# Shaping a minibinder against a bacterial DUF1569 protein

Target, a bacterial DUF1569 domain-containing protein: MKNLYNEVDKNEILHRLENLKVDAERQWGKMNIVQMLAHLNASIETPLGKNFPKRMFIGRIIGKLMKKKFLNDQPMAKNAPTDKMYVVTNISIDDFDREKQKTKELITLFYTNGKEKCSTHPHSFFGKLSPDEWGILQWKHFDHHLRQFGV

Starting binder, 92 residues: SAEEEQRAVERRTKRKLRRLLKEVEAAGSLEGQKPPRRRIHRLLKRVLKYASAAAGGSAMLQQIVESFTEEFLLNEEGWRTVRRAIRRVLRD

Predicted structure:
């Protein structure tokens, strides 16, 4: 199972991210490319201890159950629960290069911090995740949105 | 306020969850067996649709509930996991 704490898997995501262009064609969903990058950045900032989202009430009921199905080798579905969290609406297309650079820096920081420095703050939908589970989830989340924009 | 509205939705959702647990227990007693996972899923999804719509009605929450399919409850561990979560929410 791919994991953002694994060097090869992290480098795959960084390589695909480097190929992302501002004019990439969106394959599904409604976020523009800069909103998508901001969304990924907000998501990875939770295990980095930089973001502290409240727990969703529905997540308290079904989040743990759905976690087991989402932490697997299959790509995330187009309407996955994590797609709709952290939608950033106050960001402009002019911010693409800045947000892409931030994304690269956050992925690198996540990897270099390692599992020992992973935050214990729960995922807003799934609840508590081990560092290994965070690594799996973050890789899948980046993979999903990179494919959303053709890379 | 938005926080007061959210708390009201949560209180009503908890009442619906209590009724769901009573229905599940009663159906098992009448049939001498535990209710089918399909019925449990149908009842619970209806409660979650209420909670998602009432909590500001965001398309995000509604899509999350739509991705909750009956396959999540096909095995006993799936139902036990959700039942424990419901009971925990009802105690808080």
């Amino acid at each position: 199972m791919k994991n953002l704490y694994n060097e090869v898997d992290k480098n795959e995501i960084l390589h695909r991210l480097e190929n992302l262009k501002v004019d990439a064609e969106r394959q599904w969903g409604k976020m523009n490319i800069v909103q998508m990058l901001a969304h990924l950045n907000a998501s990875i900032e939770t295990p980095l201890g930089k973001n502290f989202p409240k727990r969703m009430f529905i997540g308290r009921i079904i989040g743990k159950l759905m976690k087991k199905k989402f932490l697997n080798d299959q790509p995330m579905a187009k309407n996955a629960p994590t797609d709709k969290m952290y939608v950033v609406t106050n960001i402009s297309i002019d911010d693409f290069d800045r947000e892409k650079q931030k994304t690269k820096e956050l992925i690198t920081l996540f990897y270099t911090n390692g599992k020992e420095k992973c935050s214990t703050h729960p995922h807003s939908f799934f609840g508590k995740l081990s560092p290994d589970e965070w690594g799996i989830l973050q890789w899948k989340h980046f993979d999903h949105h990179l494919r959303q924009f053709g890379v | 306020s938005a926080e007061e509205e959210q708390r009201a939705v949560e209180r009503r959702t908890k009442r619906k969850l209590r009724r769901l647990l009573k229905e599940v227990e009663a159906a098992g007693s009448l049939e001498g067996q535990k209710p089918p996972r399909r019925r449990i899923h149908r009842l619970l999804k209806r409660v979650l649709k209420y909670a998602s719509a009432a909590a500001g009605g965001s398309a995000m929450l509604q899509q999350i509930v739509e991705s909750f399919t009956e396959e999540f409850l096909l095995n006993e561990e799936g139902w036990r996991t959700v039942r424990r979560a419901i009971r925990r929410v009802l105690r808080d």

The site centres on a hydrophobic helical stretch of the target, bearing Phe57, Ile58, Ile61, Ile62, Leu65 and Met66 and edged by the basic Arg60, Lys64, Lys68 and Lys69. Nearby lie the target's Phe125 loop and a more polar patch around Trp28, Asn79 and His144. All structures and changes in binding here are computed, not measured.

## Helices 2 and 3 and their neighbours

The first mutant changes binder glycine 32 to aspartate, at a helix 2 position with no stable target contact. The model expects binding to rise, and the edit is kept. Asp32 makes no lasting contact either, but the binder shifts: its Leu44 and Val47 settle on target Ile58, and Leu44 replaces Leu48 against target Ile61. The benefit is presumably indirect.

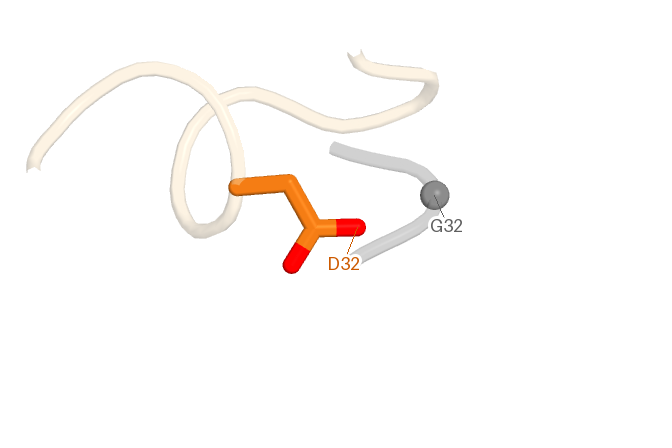
Glycine 32 to aspartate, with the old binder laid onto the new pose and no target residue near enough to draw; close-ups show old side chains gray, new ones orange and target residues blue. The close-ups each come from a single predicted structure, whose polar contacts are dashed; the text follows the consensus of the predictions, so the two can differ.

Next come leucine 17 to arginine, isoleucine 64 to methionine and valine 82 to isoleucine. Leu17 grazes target Ile61, Ile64 sits against target Met66, Phe125 and Phe126, and Val82 meets target Leu65. Predicted binding declines sharply, and the edits are dropped. The mutant cannot be placed reliably, so no contacts explain the loss.

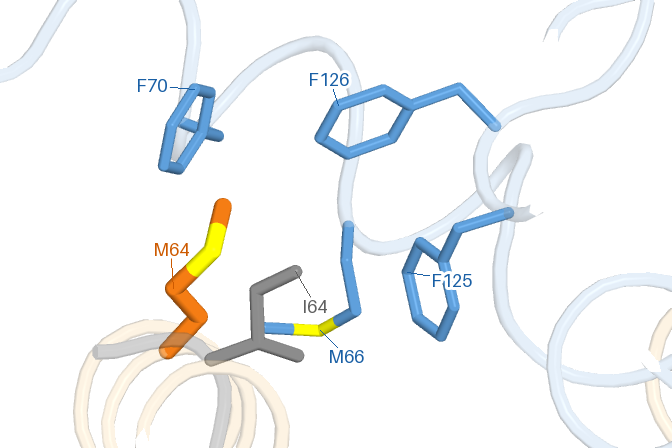
Isoleucine 64 to methionine, overlaid on the earlier pose, with target Met66, Phe70, Phe125 and Phe126.

Leucine 44 to glutamate and serine 67 to leucine alter residues that rest on target Ile58 and Ile61, and on target Lys69, respectively. This mutant is predicted to bind far less avidly than the best design so far. Again no dependable pose emerges. Burying a charge against two isoleucines is a plausible cause, though Leu67 may contribute.

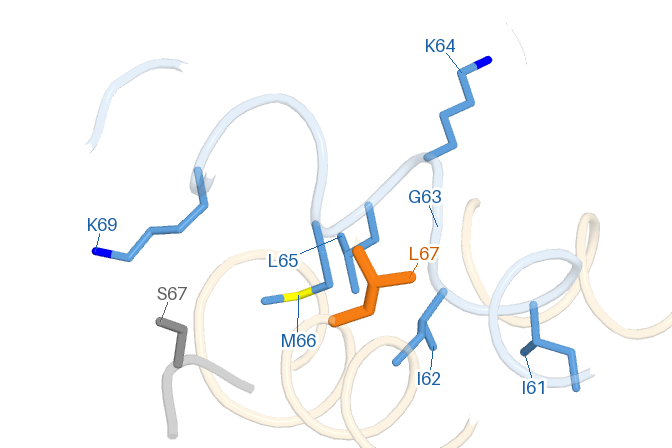
Serine 67 to leucine, overlaid on the earlier pose, with target Ile61 through Met66 and Lys69.

In helix 3, we have alanine 59 to aspartate, glutamine 63 to asparagine and glutamate 66 to lysine. Ala59 only brushes the polar patch, Gln63 touches target Phe70 and hydrogen-bonds to the target's Ala77 backbone, and Glu66 has no regular partner. The binder is predicted to be tighter, and all three edits carry forward. Asp59 hydrogen-bonds to target Trp28, Asn79 and His144, Asn63 keeps the backbone bond, and Lys66 skims target Lys78. A carboxylate among hydrogen-bond donors is an attractive explanation, but it is not tested alone.

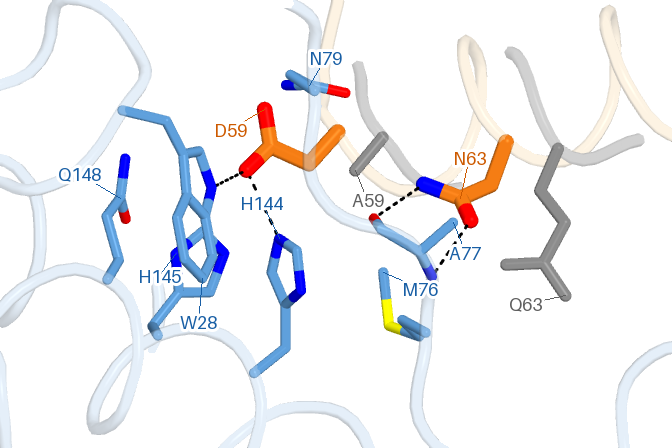
Alanine 59 to aspartate and glutamine 63 to asparagine, with target Trp28, Ala77, Asn79 and His144.

Methionine 60 to glutamine comes with phenylalanine 72 to leucine and alanine 85 to asparagine. Met60 lies against target Phe70, His123 and Phe126, Phe72 against target Leu65, Met66 and Lys69, and Ala85 against target Ile61. The target is expected to be bound far worse than by the best design so far. Asn85 bonds to the target's Ile61 backbone, but Gln60 and Leu72 disengage, the pose moves, and binder Asp59 lets go of target Asn79 and His144. Lost hydrophobic packing may be responsible.

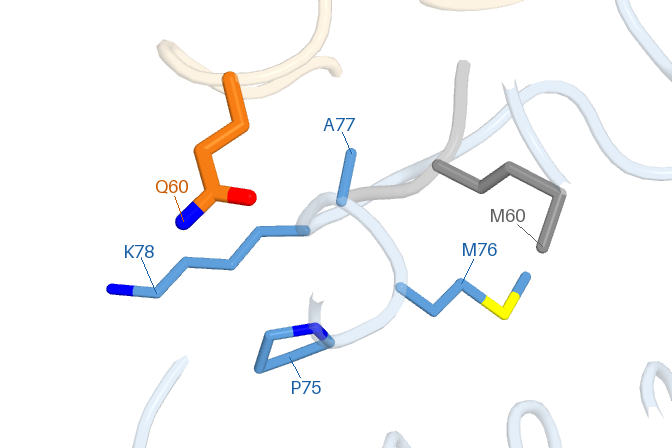
Methionine 60 to glutamine, with the old binder laid onto the new pose, beside target Pro75 through Lys78.

## Helices 1 and 5 along the hydrophobic stretch

Another mutant combines threonine 13 to isoleucine, valine 82 to leucine and isoleucine 86 to valine. The old residues touch target Phe57, Leu65 and, faintly, Ile61, respectively. Modelled binding ends up about as before, and the edits are not kept. Ile13 stays on target Phe57, while Leu82 and Val86 make only glancing contacts, so these swaps seem to add little packing.

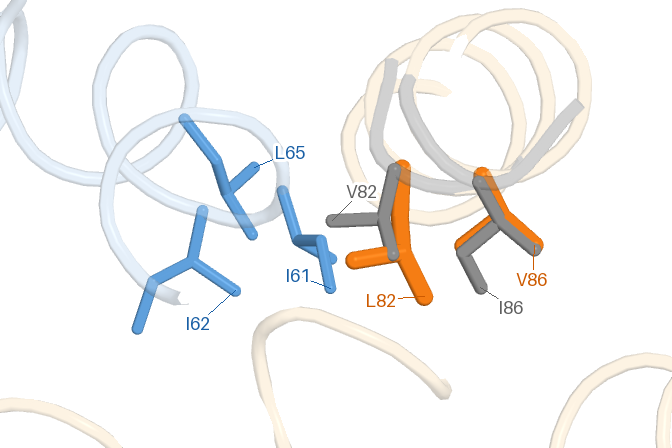
Valine 82 to leucine and isoleucine 86 to valine, with target Ile61, Ile62 and Leu65.

Valine 82 to leucine returns with glutamate 10 to tyrosine and leucine 61 to alanine. Glu10 leans on target Phe57, and binder Leu61 on target Met56 and Phe125. The model expects binding to fall steeply. Tyr10 adds a hydrogen bond to target Arg60 and Leu82 meets target Ile61, but Ala61 loses contact, and binder Leu48 leaves target Phe125. Shortening Leu61 may leave a gap, although the edits cannot be separated.

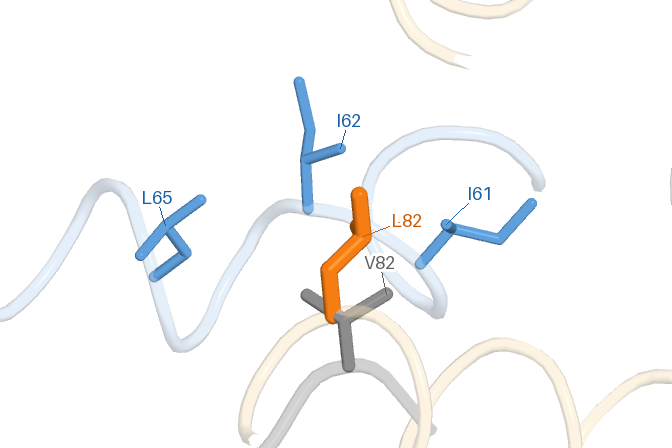
Valine 82 to leucine, with target Ile61, Ile62 and Leu65.

Leucine 17 to isoleucine alters a residue that just reaches target Ile61. Predicted binding holds steady, and the leucine stays. Ile17 has no persistent contact, while binder Gln62 picks up target Asn79. The original light touch probably matters little.

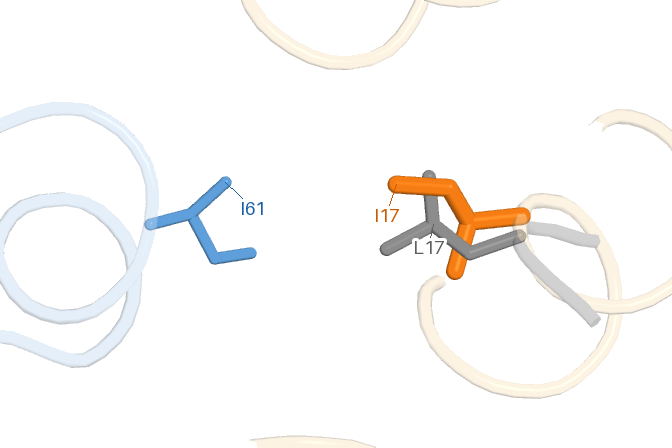
Leucine 17 to isoleucine, with target Ile61.

## Binder position 61 and its surroundings

Aspartate 59 to serine, paired with leucine 61 to alanine, changes both the residue bonded to the polar patch and the one on target Met56 and Phe125. The mutant is predicted to bind less avidly than the best design so far. Ser59 keeps the same hydrogen-bond partners, but Ala61 detaches, and binder Met60 and Ile64 lose some packing. That suggests a hydrophobic loss, without excluding a role for the missing charge.

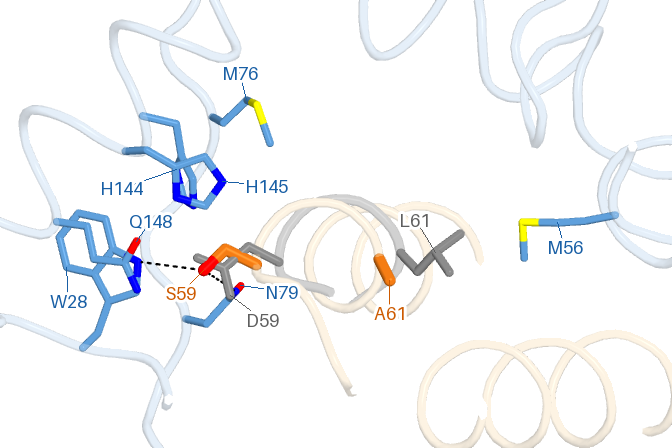
Aspartate 59 to serine and leucine 61 to alanine, with target Trp28, Met56, Asn79 and His144.

Valine 47 to isoleucine, at a contact with target Ile58, accompanies leucine 61 to glutamine. The prediction is a looser binder. Ile47 keeps its partner, but Gln61 has none, the pose shifts, and binder Asp59 loses its hydrogen bonds. A polar amide probably substitutes poorly for leucine against methionine and phenylalanine.

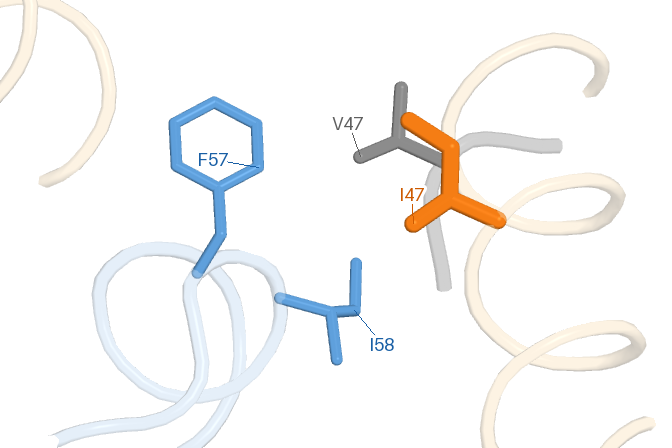
Valine 47 to isoleucine, with target Phe57 and Ile58.

Leucine 44 to glutamine and leucine 61 to methionine change the contacts with target Ile58 and Ile61 and with target Met56 and Phe125. Following these edits, the target is expected to be bound far worse. The binder's placement is too uncertain to read contacts from, echoing the earlier mutant with a polar residue at position 44.

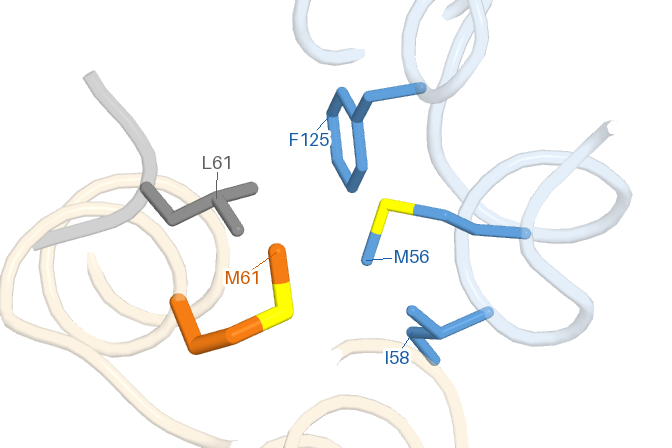
Leucine 61 to methionine, overlaid on the earlier pose, with target Met56, Ile58 and Phe125.

Leucine 61 to tyrosine is tried with aspartate 92 to serine, whose old side chain forms a salt bridge with target Arg60. The binder ends up binding worse in the model. Tyr61 retains leucine's partners, Ser92 trades the salt bridge for a hydrogen bond, and binder Phe72 leaves target Leu65 and Met66. Either the bulkier ring or the lost charge could account for it.

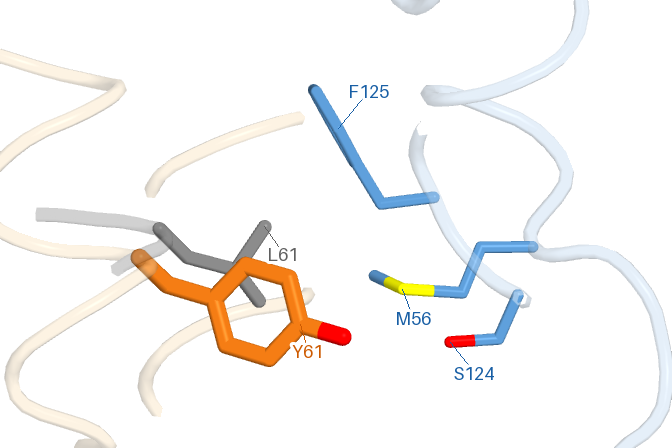
Leucine 61 to tyrosine, with target Met56, Ser124 and Phe125.

## The target's basic edge

Glutamate 77 to isoleucine comes with valine 89 to lysine. Glu77 pairs with target Lys68, and Val89 rests on target Phe57 and Arg60. The model expects a large fall in binding. Ile77 finds no partner, and although Lys89 bonds to the target's Arg60 backbone, binder Asp92 loses its salt bridge there. Removing an acid and adding a base probably suits this positive surface badly.

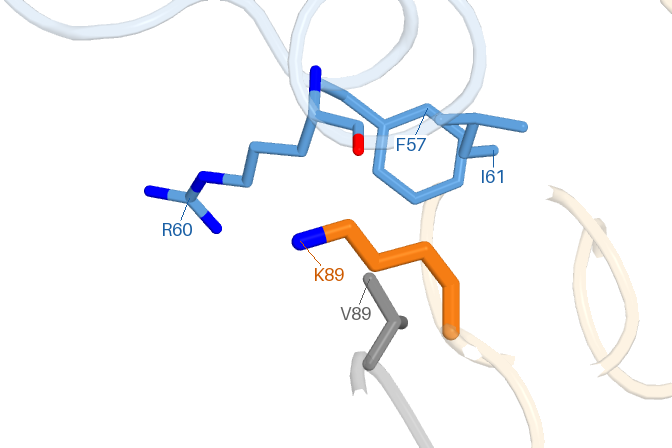
Valine 89 to lysine, with target Phe57, Arg60 and Ile61.

Phenylalanine 68 to alanine joins valine 89 to alanine and aspartate 92 to glutamate. Phe68 covers target Ile62 and Met66, while the other two meet target Arg60. Predicted binding declines greatly, and no trustworthy pose results. Trimming two hydrophobic side chains may remove too much packing.

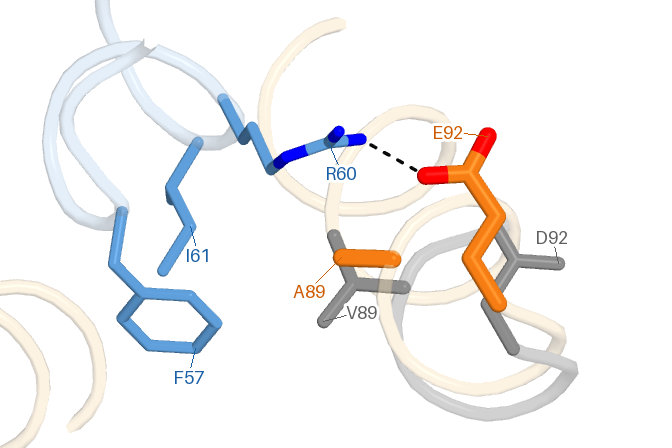
Valine 89 to alanine and aspartate 92 to glutamate, overlaid on the earlier pose, with target Phe57, Arg60 and Ile61.

Alanine 51 to glutamate is paired with phenylalanine 72 to aspartate. Ala51 lightly touches target Met56 and Ile58, and Phe72 lies on target Leu65, Met66 and Lys69. This mutant is predicted to bind more avidly than the best design so far, and both edits stay. Glu51 hydrogen-bonds to the backbone of target Phe57 and Ile58, possibly capping that helix. Asp72 still touches target Leu65 and forms a salt bridge with target Lys69, while binder Met60 gains target Leu137 and His141. Either acid could supply the gain.

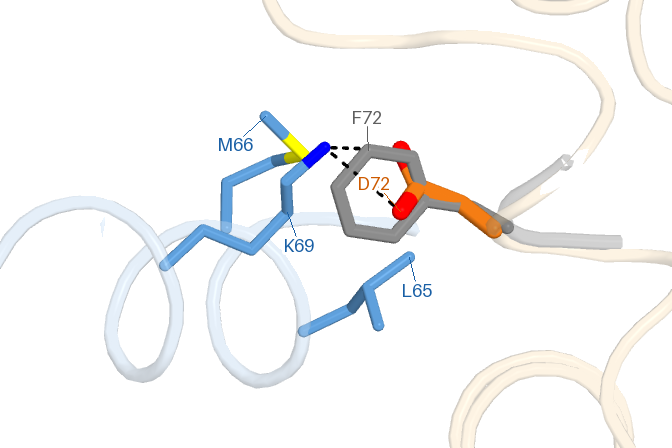
Phenylalanine 72 to aspartate, with target Leu65, Met66 and Lys69.

## The whole interface

The overall best design carries Asp32, Glu51, Asp59, Asn63, Lys66 and Asp72, and is predicted to bind far better than the start.

Final binder: SAEEEQRAVERRTKRKLRRLLKEVEAAGSLEDQKPPRRRIHRLLKRVLKYESAAAGGSDMLQNIVKSFTEEDLLNEEGWRTVRRAIRRVLRD

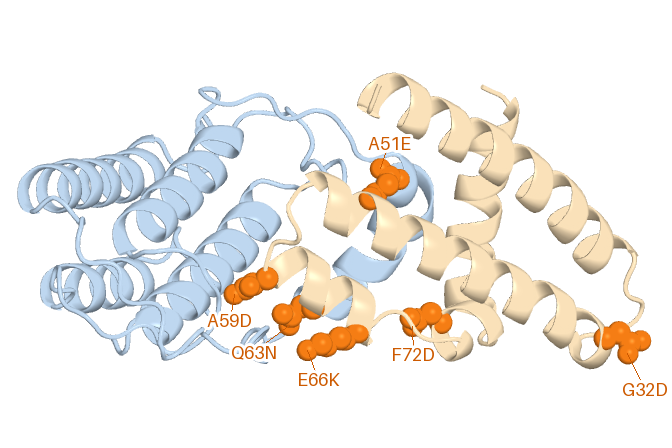
The final complex, with the target pale blue, the binder pale orange and side chains that differ from the start as orange spheres.

The predictions favor a hydrophobic centre, with binder Leu44, Met60, Leu61, Ile64, Phe68 and Val89 covering the target's helical stretch and Phe125 loop. Around it they favor acids with specific target partners: Glu51 at the Phe57 and Ile58 backbone, Asp59 in the polar patch, and Asp72, Glu77 and Asp92 at Lys69, Lys68 and Arg60. Binder Asp32 is predicted to help without a direct contact.

The predictions argue against polar residues at binder positions 44 and 60, replacing Leu61, trimming Phe68 and Val89, and giving up salt bridges along the basic edge. These warnings are inferences, since each rests on mutants carrying several edits.